Designing an antibody against an ESAT-6-like protein

The target, an ESAT-6-like protein from Pseudonocardiaceae: MPEGYVVTGADLLKAKSDTQNVRDNSAANINNMRNQLAGIEGAWQGQAATAFHSLLERFNTASDRILQDLQTISENLGTAATQYGAREEESSQSLKNAGGGDFSF

The starting antibody Fv: VH: QVQLQESGPGLVAPSQSLSITCTVSGFSLSTYKVNWVRQPPGKGLEWLGMISYDGSTTYNSALKSRLSISKDNSKSQVFLKMNSLHTDDTARYYCAREFFRFLTYWGQGTTLTVSS VL: DIVLTQSPASLSASVGETVTITCRASGNIFDNLAWYQQKQGKSPQLLVYYANNLADGVPSRFSGSGSGTQYSLKINSLQPEDFGSYYCQHHGNGLMTFGGGTKLEIK

The predicted pose of the binder on its target:
């Protein structure tokens, strides 16, 4: 191989794995907060109860978006890793062809 | 304690309209969402729709042209109306209180039979 | 709309056995899944919410797991009171969907 890469297919697969770990840790933290919030549901009355349930709805919407976005980033990194693999193979084949290829150039 | 109780006509002819009332106690309809779920005899659960704190509603997309959910906060009542009844609408109808997108308290349900 | 497919549709087991019921979603539901128990002639009761949280008063022999499109309810060491029907449920974009149910019968 003529040169190294700044970003490789292996780097992208590691980034995919790391992003998935962040998603999983975020899901666990969100889950812990849901348990804590569920434990105080009955503590609220009147307008405070209405405000609390509105906050829970916003919390759930934000949580879903965060977990969905992290999953999407992980999937895009996987796709990019596949594309880098194809580019590496294409570049290697082009180098072989340019450098005499199968020595019959 | 939190309670929900459904009441309805029991028997209705096809093509007529259904009206079922959910009477709640132990909580305010300005604070909690209420959902309607039905269960045909020997079959599974089917979500019908929801009414939120502010009176906004969402419906099962397959049924929404026939459904209407409303409430009266001062009477602690939620109403389910369904038009153009079919025999397939024969089911037990439940109201349930929502918390965190899940149904934590359920009524006992009321049976609707749609038959000539 | 999300479609939930439960399996098996029915299951026979003995007291003391461990059983697993599965729920497959037609798309990623990001842990927005609950499990309900319905005993014969009774209303459904919430068992598990957000895939793996036990509702108040639910025995620890119940557990939920899974992510993405694949979710499971596990019941360790079945007791006589565990027989009945089980439903998974998804909530997304203001809509709810139930699975077809799993009937758990005593062998």
């Amino acid at each position: 191989m003529p040169e190294g890469y700044v970003v490789t297919g292996a780097d992208l697969l590691k980034a995919k794995s790391d992003t998935q770990n962040v998603r999983d840790n975020s899901a666990a933290n969100i889950n812990n907060m849901r348990n804590q919030l569920a434990g105080i549901e009955g503590a609220w009355q009147g307008q405070a109860a209405t405000a609390f349930h509105s906050l829970l709805e916003r919390f759930n919407t934000a949580s879903d978006r965060i977990l969905q976005d992290l999953q999407t980033i992980s999937e895009n990194l996987g796709t990019a890793a596949t594309q880098y693999g194809a580019r590496e193979e294409e570049s290697s084949q082009s180098l072989k062809n340019a450098g005499g290829g199968d020595f019959s150039f | 304690q939190v309670q929900l109780q459904e009441s309805g006509p029991g028997l209705v002819a096809p093509s007529q309209s259904l009206s079922i009332t959910c009477t709640v106690s132990g909580f305010s309809l300005s604070t909690y969402k209420v959902n309607w779920v039905r269960q045909p005899p020997g079959k599974g659960l089917e979500w019908l729709g929801m009414i939120s704190y502010d009176g906004s509603t969402t419906y099962n997309s397959a049924l929404k042209s026939r459904l209407s959910i409303s409430k009266d906060n001062s009477k602690s009542q939620v109403f389910l109306k369904m038009n153009s009844l079919h025999t397939d609408d024969t089911a037990r109808y439940y109201c349930a209180r929502e918390f965190f997108r899940f149904l934590t308290y359920w009524g006992q349900g009321t049976t609707l039979t749609v038959s000539s | 709309d999300i479609v939930l497919t439960q399996s098996p549709a029915s299951l026979s087991a003995s007291v003391g056995e461990t059983v697993t019921i599965t729920c497959r979603a037609s798309g990623n539901i990001f842990d927005n899944l609950a499990w309900y128990q319905q005993k014969q002639g009774k209303s459904p009761q919430l068992l598990v919410y957000y895939a793996n949280n036990l509702a108040d008063g639910v025995p620890s022999r119940f557990s939920g797991s899974g992510s993405g499109t694949q979710y499971s309810l596990k019941i360790n060491s079945l007791q006589p009171e565990d027989f009945g029907s089980y439903y998974c449920q998804h909530h997304g974009n203001g809509l709810m969907t139930f699975g077809g149910g799993t009937k758990l019968e005593i062998k």

The site lies along the target's helices. Heavy Phe99 and heavy Phe100 cover a patch around Leu37, Ala38 and Leu56, flanked by salt bridges to Glu41, Glu57 and Asp64, while the light chain meets Asn31, Arg34 and Asn35. Antibody residues are labelled heavy or light and numbered sequentially along each chain; unlabelled residues belong to the target.

All structures here are computed, and the binding effects are predicted from them rather than measured. Each step modifies the template, meaning the best design so far.

1. What happens with larger aromatic side chains in CDR-H1 and CDR-L2, heavy S30Y + light Y50W? Result: predicted binding is about the same, and the template stays. Heavy Ser30 makes a backbone hydrogen bond to Thr50, which the tyrosine only grazes. The tryptophan lies against Arg34 as light Tyr50 does, but loses the hydrogen bond to Asn60. Heavy Thr31 gains contact with Thr50, perhaps offsetting these losses.

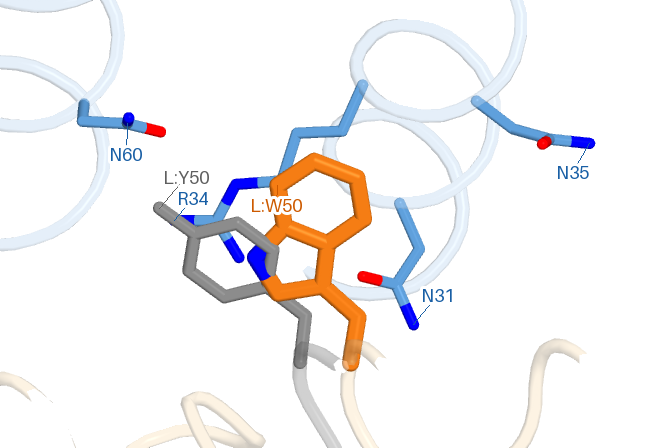
Light Y50W, with the old side chain gray, the new one orange, and target Asn31, Arg34, Asn35 and Asn60 blue. In every panel, a dashed line is a polar contact in that particular model; a bond that most other predictions lack is treated as absent in the text.

2. What if CDR-H1 gains an acid and CDR-L1 loses one, through heavy S30D + light D31I? Result: the variant is a poorer predicted binder. In the template, light Asp31 forms a salt bridge with Arg23, which isoleucine cannot do, and heavy Ser30 bonds to Thr50. The model cannot place the variant reliably, so its contacts are unknown and any explanation is an inference.

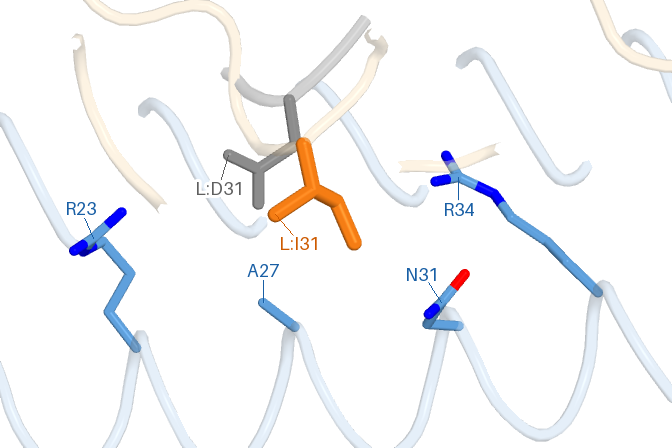
Light D31I, with target Arg23, Ala27, Asn31 and Arg34.

3. How do new rings in CDR-H2 and CDR-H3 fare, in heavy S52W + heavy R101Y? Result: the pair comes out behind in the prediction. Heavy Ser52 has no stable target contact, but heavy Arg101 rests against Asn60 and pairs with Asp64. No dependable arrangement emerges, though losing that salt bridge is a plausible cost.

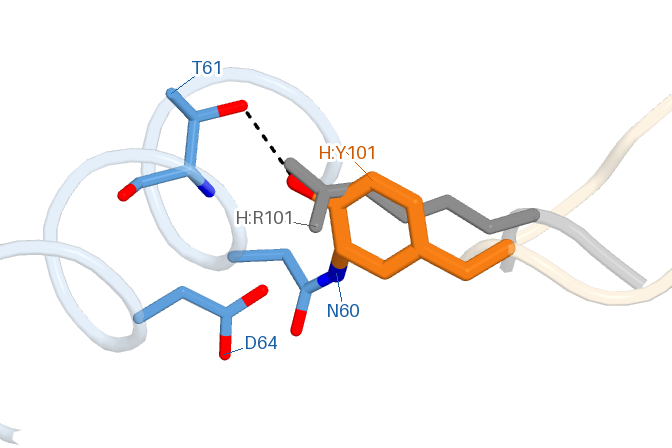
Heavy R101Y, with target Asn60, Thr61 and Asp64.

4. What follows from light F30L + light N53K, in CDR-L1 and CDR-L2? Result: the predicted effect is negative. Light Phe30 lies against Leu67, Gln68 and Gln71, and light Asn53 hydrogen-bonds to Asn31 and Asn35. The new geometry is uncertain, but leucine offers less surface, and lysine cannot both donate and accept hydrogen bonds as an amide does.

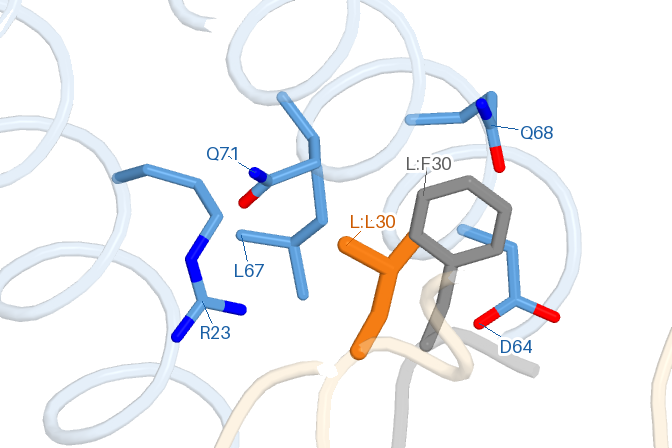
Light F30L, with target Arg23, Asp64, Leu67, Gln68 and Gln71.

5. Suppose CDR-H3 swaps one base for another while CDR-L2 takes a ring: what does heavy R101K + light N53F do? Result: it is predicted to diminish binding. Lysine keeps the charge that attracts Asp64 but lacks arginine's broad, forked tip, and phenylalanine cannot reproduce the bonds to Asn31 and Asn35. Either may matter, and there is no trustworthy structure to decide between them.

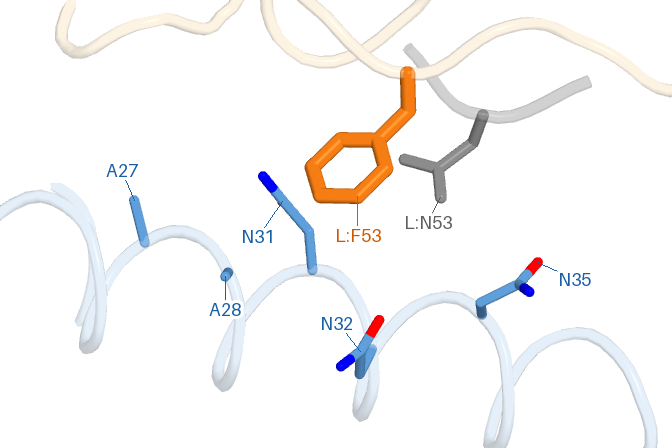
Light N53F, with target Ala27, Ala28, Asn31, Asn32 and Asn35.

6. What about a charge reversal in CDR-H3 with a framework substitution, heavy R97E + light Y49M? Result: this design is less likely to bind, by the model. Heavy Arg97 forms a salt bridge with Glu41, so a glutamate there would probably be repelled. Methionine also lacks the hydroxyl that light Tyr49 offers Asn35. The variant's own contacts are unresolved.

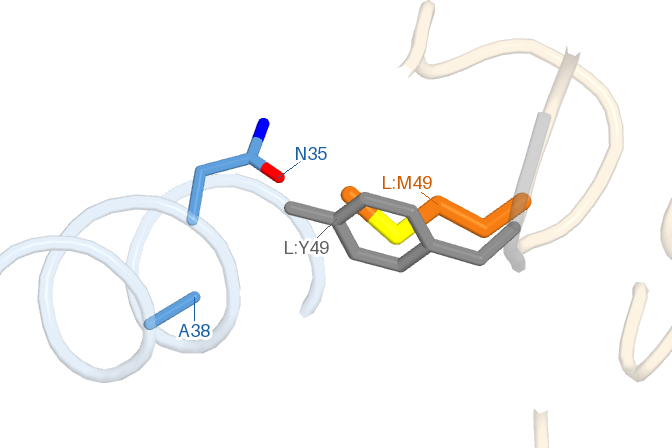
Light Y49M, with target Asn35 and Ala38.

7. Where does light N32Y + light Y49T lead, adding a tyrosine to CDR-L1 and removing one from the framework? Result: it comes out behind in the prediction. The template residues hydrogen-bond to Asp64 and Asn35, respectively. Tyrosine may be too bulky for the first role and threonine too short for the second, although the model settles on no clear placement.

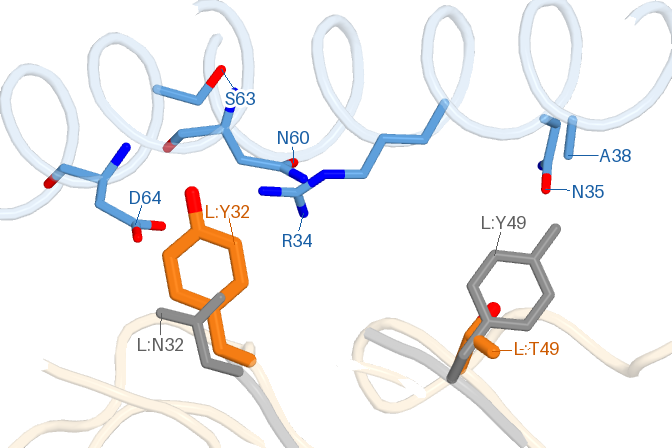
Light N32Y + light Y49T laid onto the template's pose, with target Arg34, Asn35, Asn60 and Asp64.

8. What happens when a positive charge moves from CDR-H3 to CDR-L2, in heavy R101S + light Y50K? Result: the predicted effect is negative. Serine gives up the salt bridge to Asp64, while lysine replaces a ring lying against Arg34 with a like charge. Both are reasonable suspects, but the modelled complex is too uncertain to confirm either.

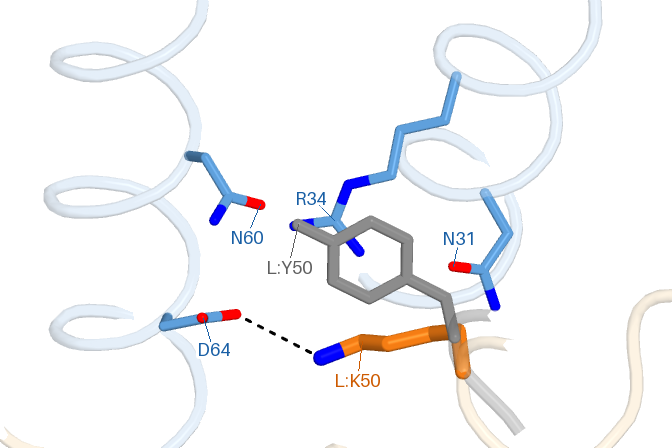
Light Y50K, with target Asn31, Arg34, Asn60 and Asp64.

9. How does CDR-H3 respond to heavy F99P + heavy R101Y? Result: the model finds binding less likely. Heavy Phe99 nestles among Ala38, Glu41, His53 and Leu56. Proline removes that aromatic surface and may reshape the loop, and the charge facing Asp64 disappears as well. The new interface cannot be read reliably.

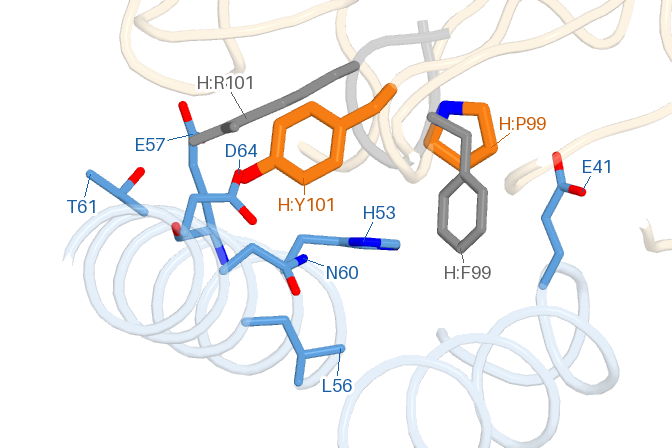
Heavy F99P + heavy R101Y, with target Glu41, His53, Leu56, Asn60 and Asp64.

10. What comes of smaller side chains in CDR-H3 and CDR-L2, heavy F99T + light Y50L? Result: they make a poorer predicted binder. Threonine probably cannot fill the space by His53 and Leu56, and leucine has neither a flat face for Arg34 nor a hydroxyl for Asn60. This reasoning rests on the template, since the variant's position is undetermined.

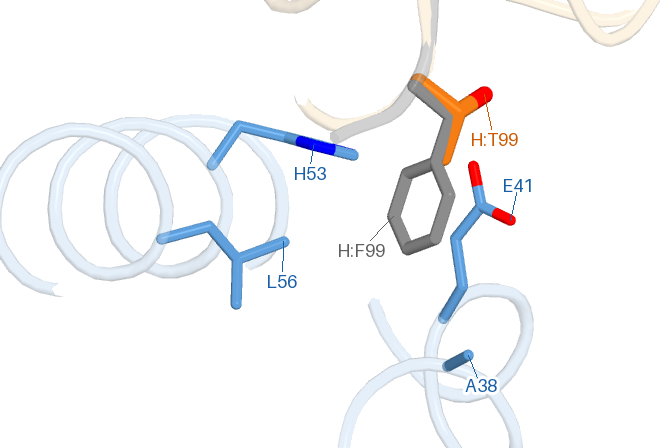
Heavy F99T laid onto the template's pose, with target Ala38, Glu41, His53 and Leu56.

11. And a ring in CDR-H3 with an acid in CDR-L2, heavy R101Y + light Y50E? Result: the combination is predicted to diminish binding. Glutamate could in principle pair with Arg34, but no reliable structure shows it doing so. Losing both the ring beside Arg34 and the salt bridge to Asp64 may outweigh any such attraction.

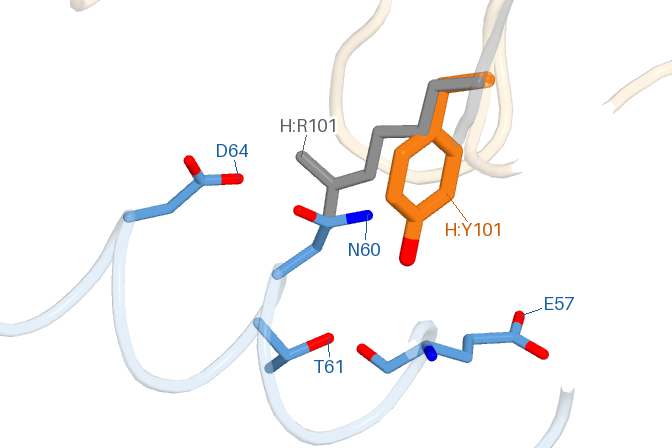
Heavy R101Y laid onto the template's pose, with target Glu57, Asn60, Thr61 and Asp64.

12. What do small polar residues do in CDR-H3, as in heavy F100D + heavy R101S? Result: the variant falls behind in the prediction. Heavy Phe100 sits against Arg34, Leu37, Leu56 and Asn60. Burying an aspartate beside leucines is probably costly, and serine cannot balance the charge of Asp64. Where this variant would sit remains unclear.

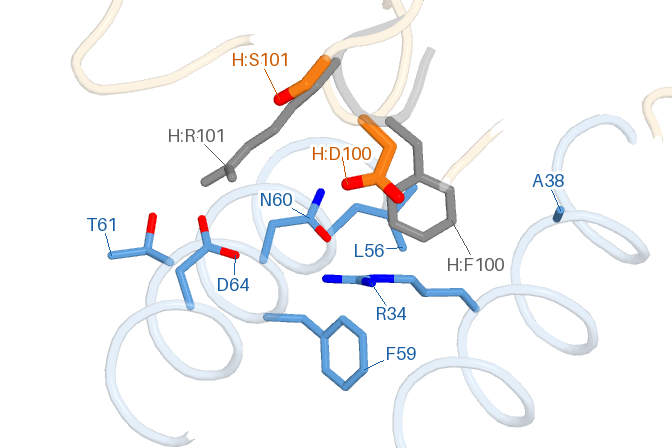
Heavy F100D + heavy R101S laid onto the template's pose, with target Arg34, Leu56, Phe59, Asn60 and Asp64.

13. What of a longer amide in CDR-L2 and an acid in CDR-L3, light N52Q + light H91E? Result: the design is a better predicted binder and becomes the template. Light Asn52's hydrogen bond to Asn31 gives way to a faint touch, and neither residue at light 91 holds a steady target contact. Elsewhere, light Asn32 gains a hydrogen bond to Arg34, while heavy Arg101 comes close to that same positive charge. The substituted residues' contacts do not explain the gain, which may be indirect.

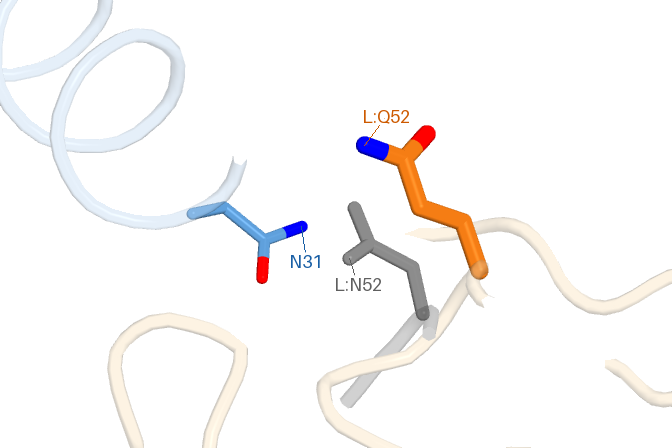
Light N52Q, with target Asn31.

14. How does this template take heavy S30T + heavy Y53L, in CDR-H1 and CDR-H2? Result: the predicted effect is positive, and both substitutions are carried forward. Heavy Ser30 only brushes Thr50 in this template, as does its replacement. Heavy Tyr53 skims His53 and Glu57, whereas leucine settles against His53, suggesting a closer fit. Light Tyr50 also gains a hydrogen bond to Arg34, while Asn35 loses its bond to light Tyr49 and its packing with light Asn53. Neither substitution can be credited alone.

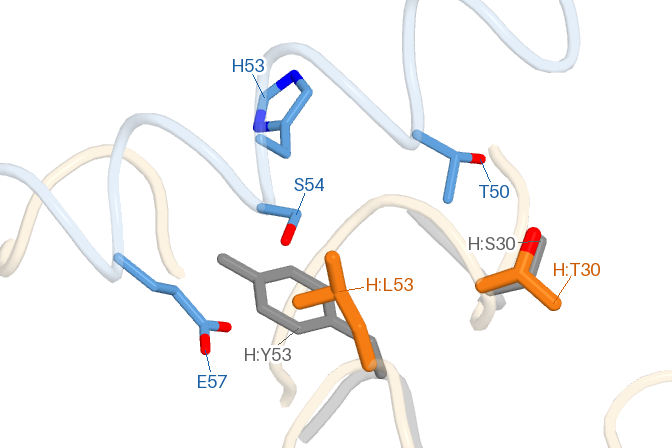
Heavy S30T + heavy Y53L, with target Thr50, His53, Ser54 and Glu57.

15. What happens with hydrophobic side chains in CDR-L1 and CDR-L3, light D31F + light G92I? Result: the pair comes out far ahead in the prediction and is kept. Light Asp31 has no stable contact in this template, whereas phenylalanine lies across Ala27, Ala28 and Asn31. Isoleucine presses against Asp64, which light Gly92 hardly reaches. Backbone hydrogen bonds appear between light Phe30 and Arg34 and between light Tyr50 and Asn31, although light Tyr50 loses its bond to Arg34 and light Asn53 its bond to Asn35. Small alanines plausibly leave a flat surface that suits a ring, but the gain belongs to the pair.

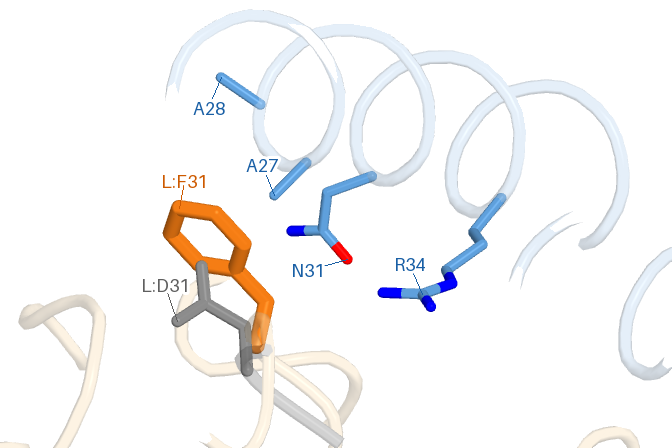
Light D31F, with target Ala27, Ala28, Asn31 and Arg34.

The best design combines heavy S30T + Y53L with light D31F + N52Q + H91E + G92I. It is a far better predicted binder than the start, and its interface is modelled with confidence.

Its sequence: VH: QVQLQESGPGLVAPSQSLSITCTVSGFSLTTYKVNWVRQPPGKGLEWLGMISLDGSTTYNSALKSRLSISKDNSKSQVFLKMNSLHTDDTARYYCAREFFRFLTYWGQGTTLTVSS VL: DIVLTQSPASLSASVGETVTITCRASGNIFFNLAWYQQKQGKSPQLLVYYAQNLADGVPSRFSGSGSGTQYSLKINSLQPEDFGSYYCQHEINGLMTFGGGTKLEIK

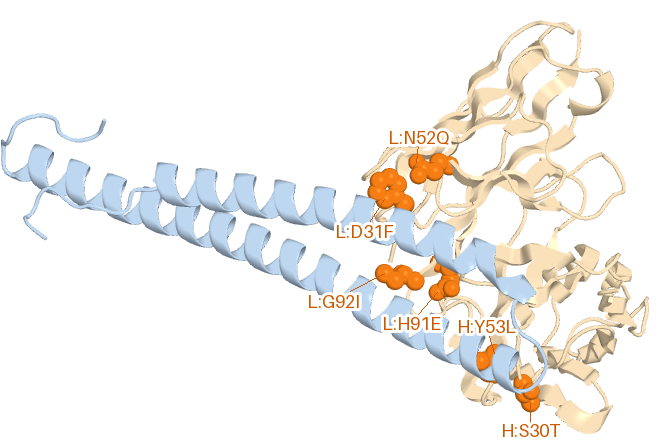
The final complex, with the target pale blue, the antibody pale orange and the substituted side chains as orange spheres.

What, then, does this target want? The predictions favor an aromatic core, with heavy Phe99 and heavy Phe100 covering Leu37, Ala38, His53, Leu56 and Phe59. Around it, bases meet acids: heavy Arg97 with Glu41, heavy Lys33 with Glu57, and heavy Arg101 with Asp64. Heavy Thr31 and heavy Tyr32 add hydrogen bonds to Thr50 and Glu41, while Arg34 takes a ring at light 50 and a hydrogen bond from light Asn32.

At the edges, the predictions favor hydrophobic side chains where contact is faint or absent: leucine at heavy 53, phenylalanine at light 31 and isoleucine at light 92. Context may matter, since isoleucine at light 31 falls behind with a different partner, on a template where light Asp31 still pairs with Arg23.

The predictions disfavor designs that remove the CDR-H3 rings, replace its arginines, or put lysine, leucine or glutamate at light 50. The same holds for the replacements tried at light 30, 32, 49 and 53. Because every step pairs its substitutions, these preferences for single positions remain inferences.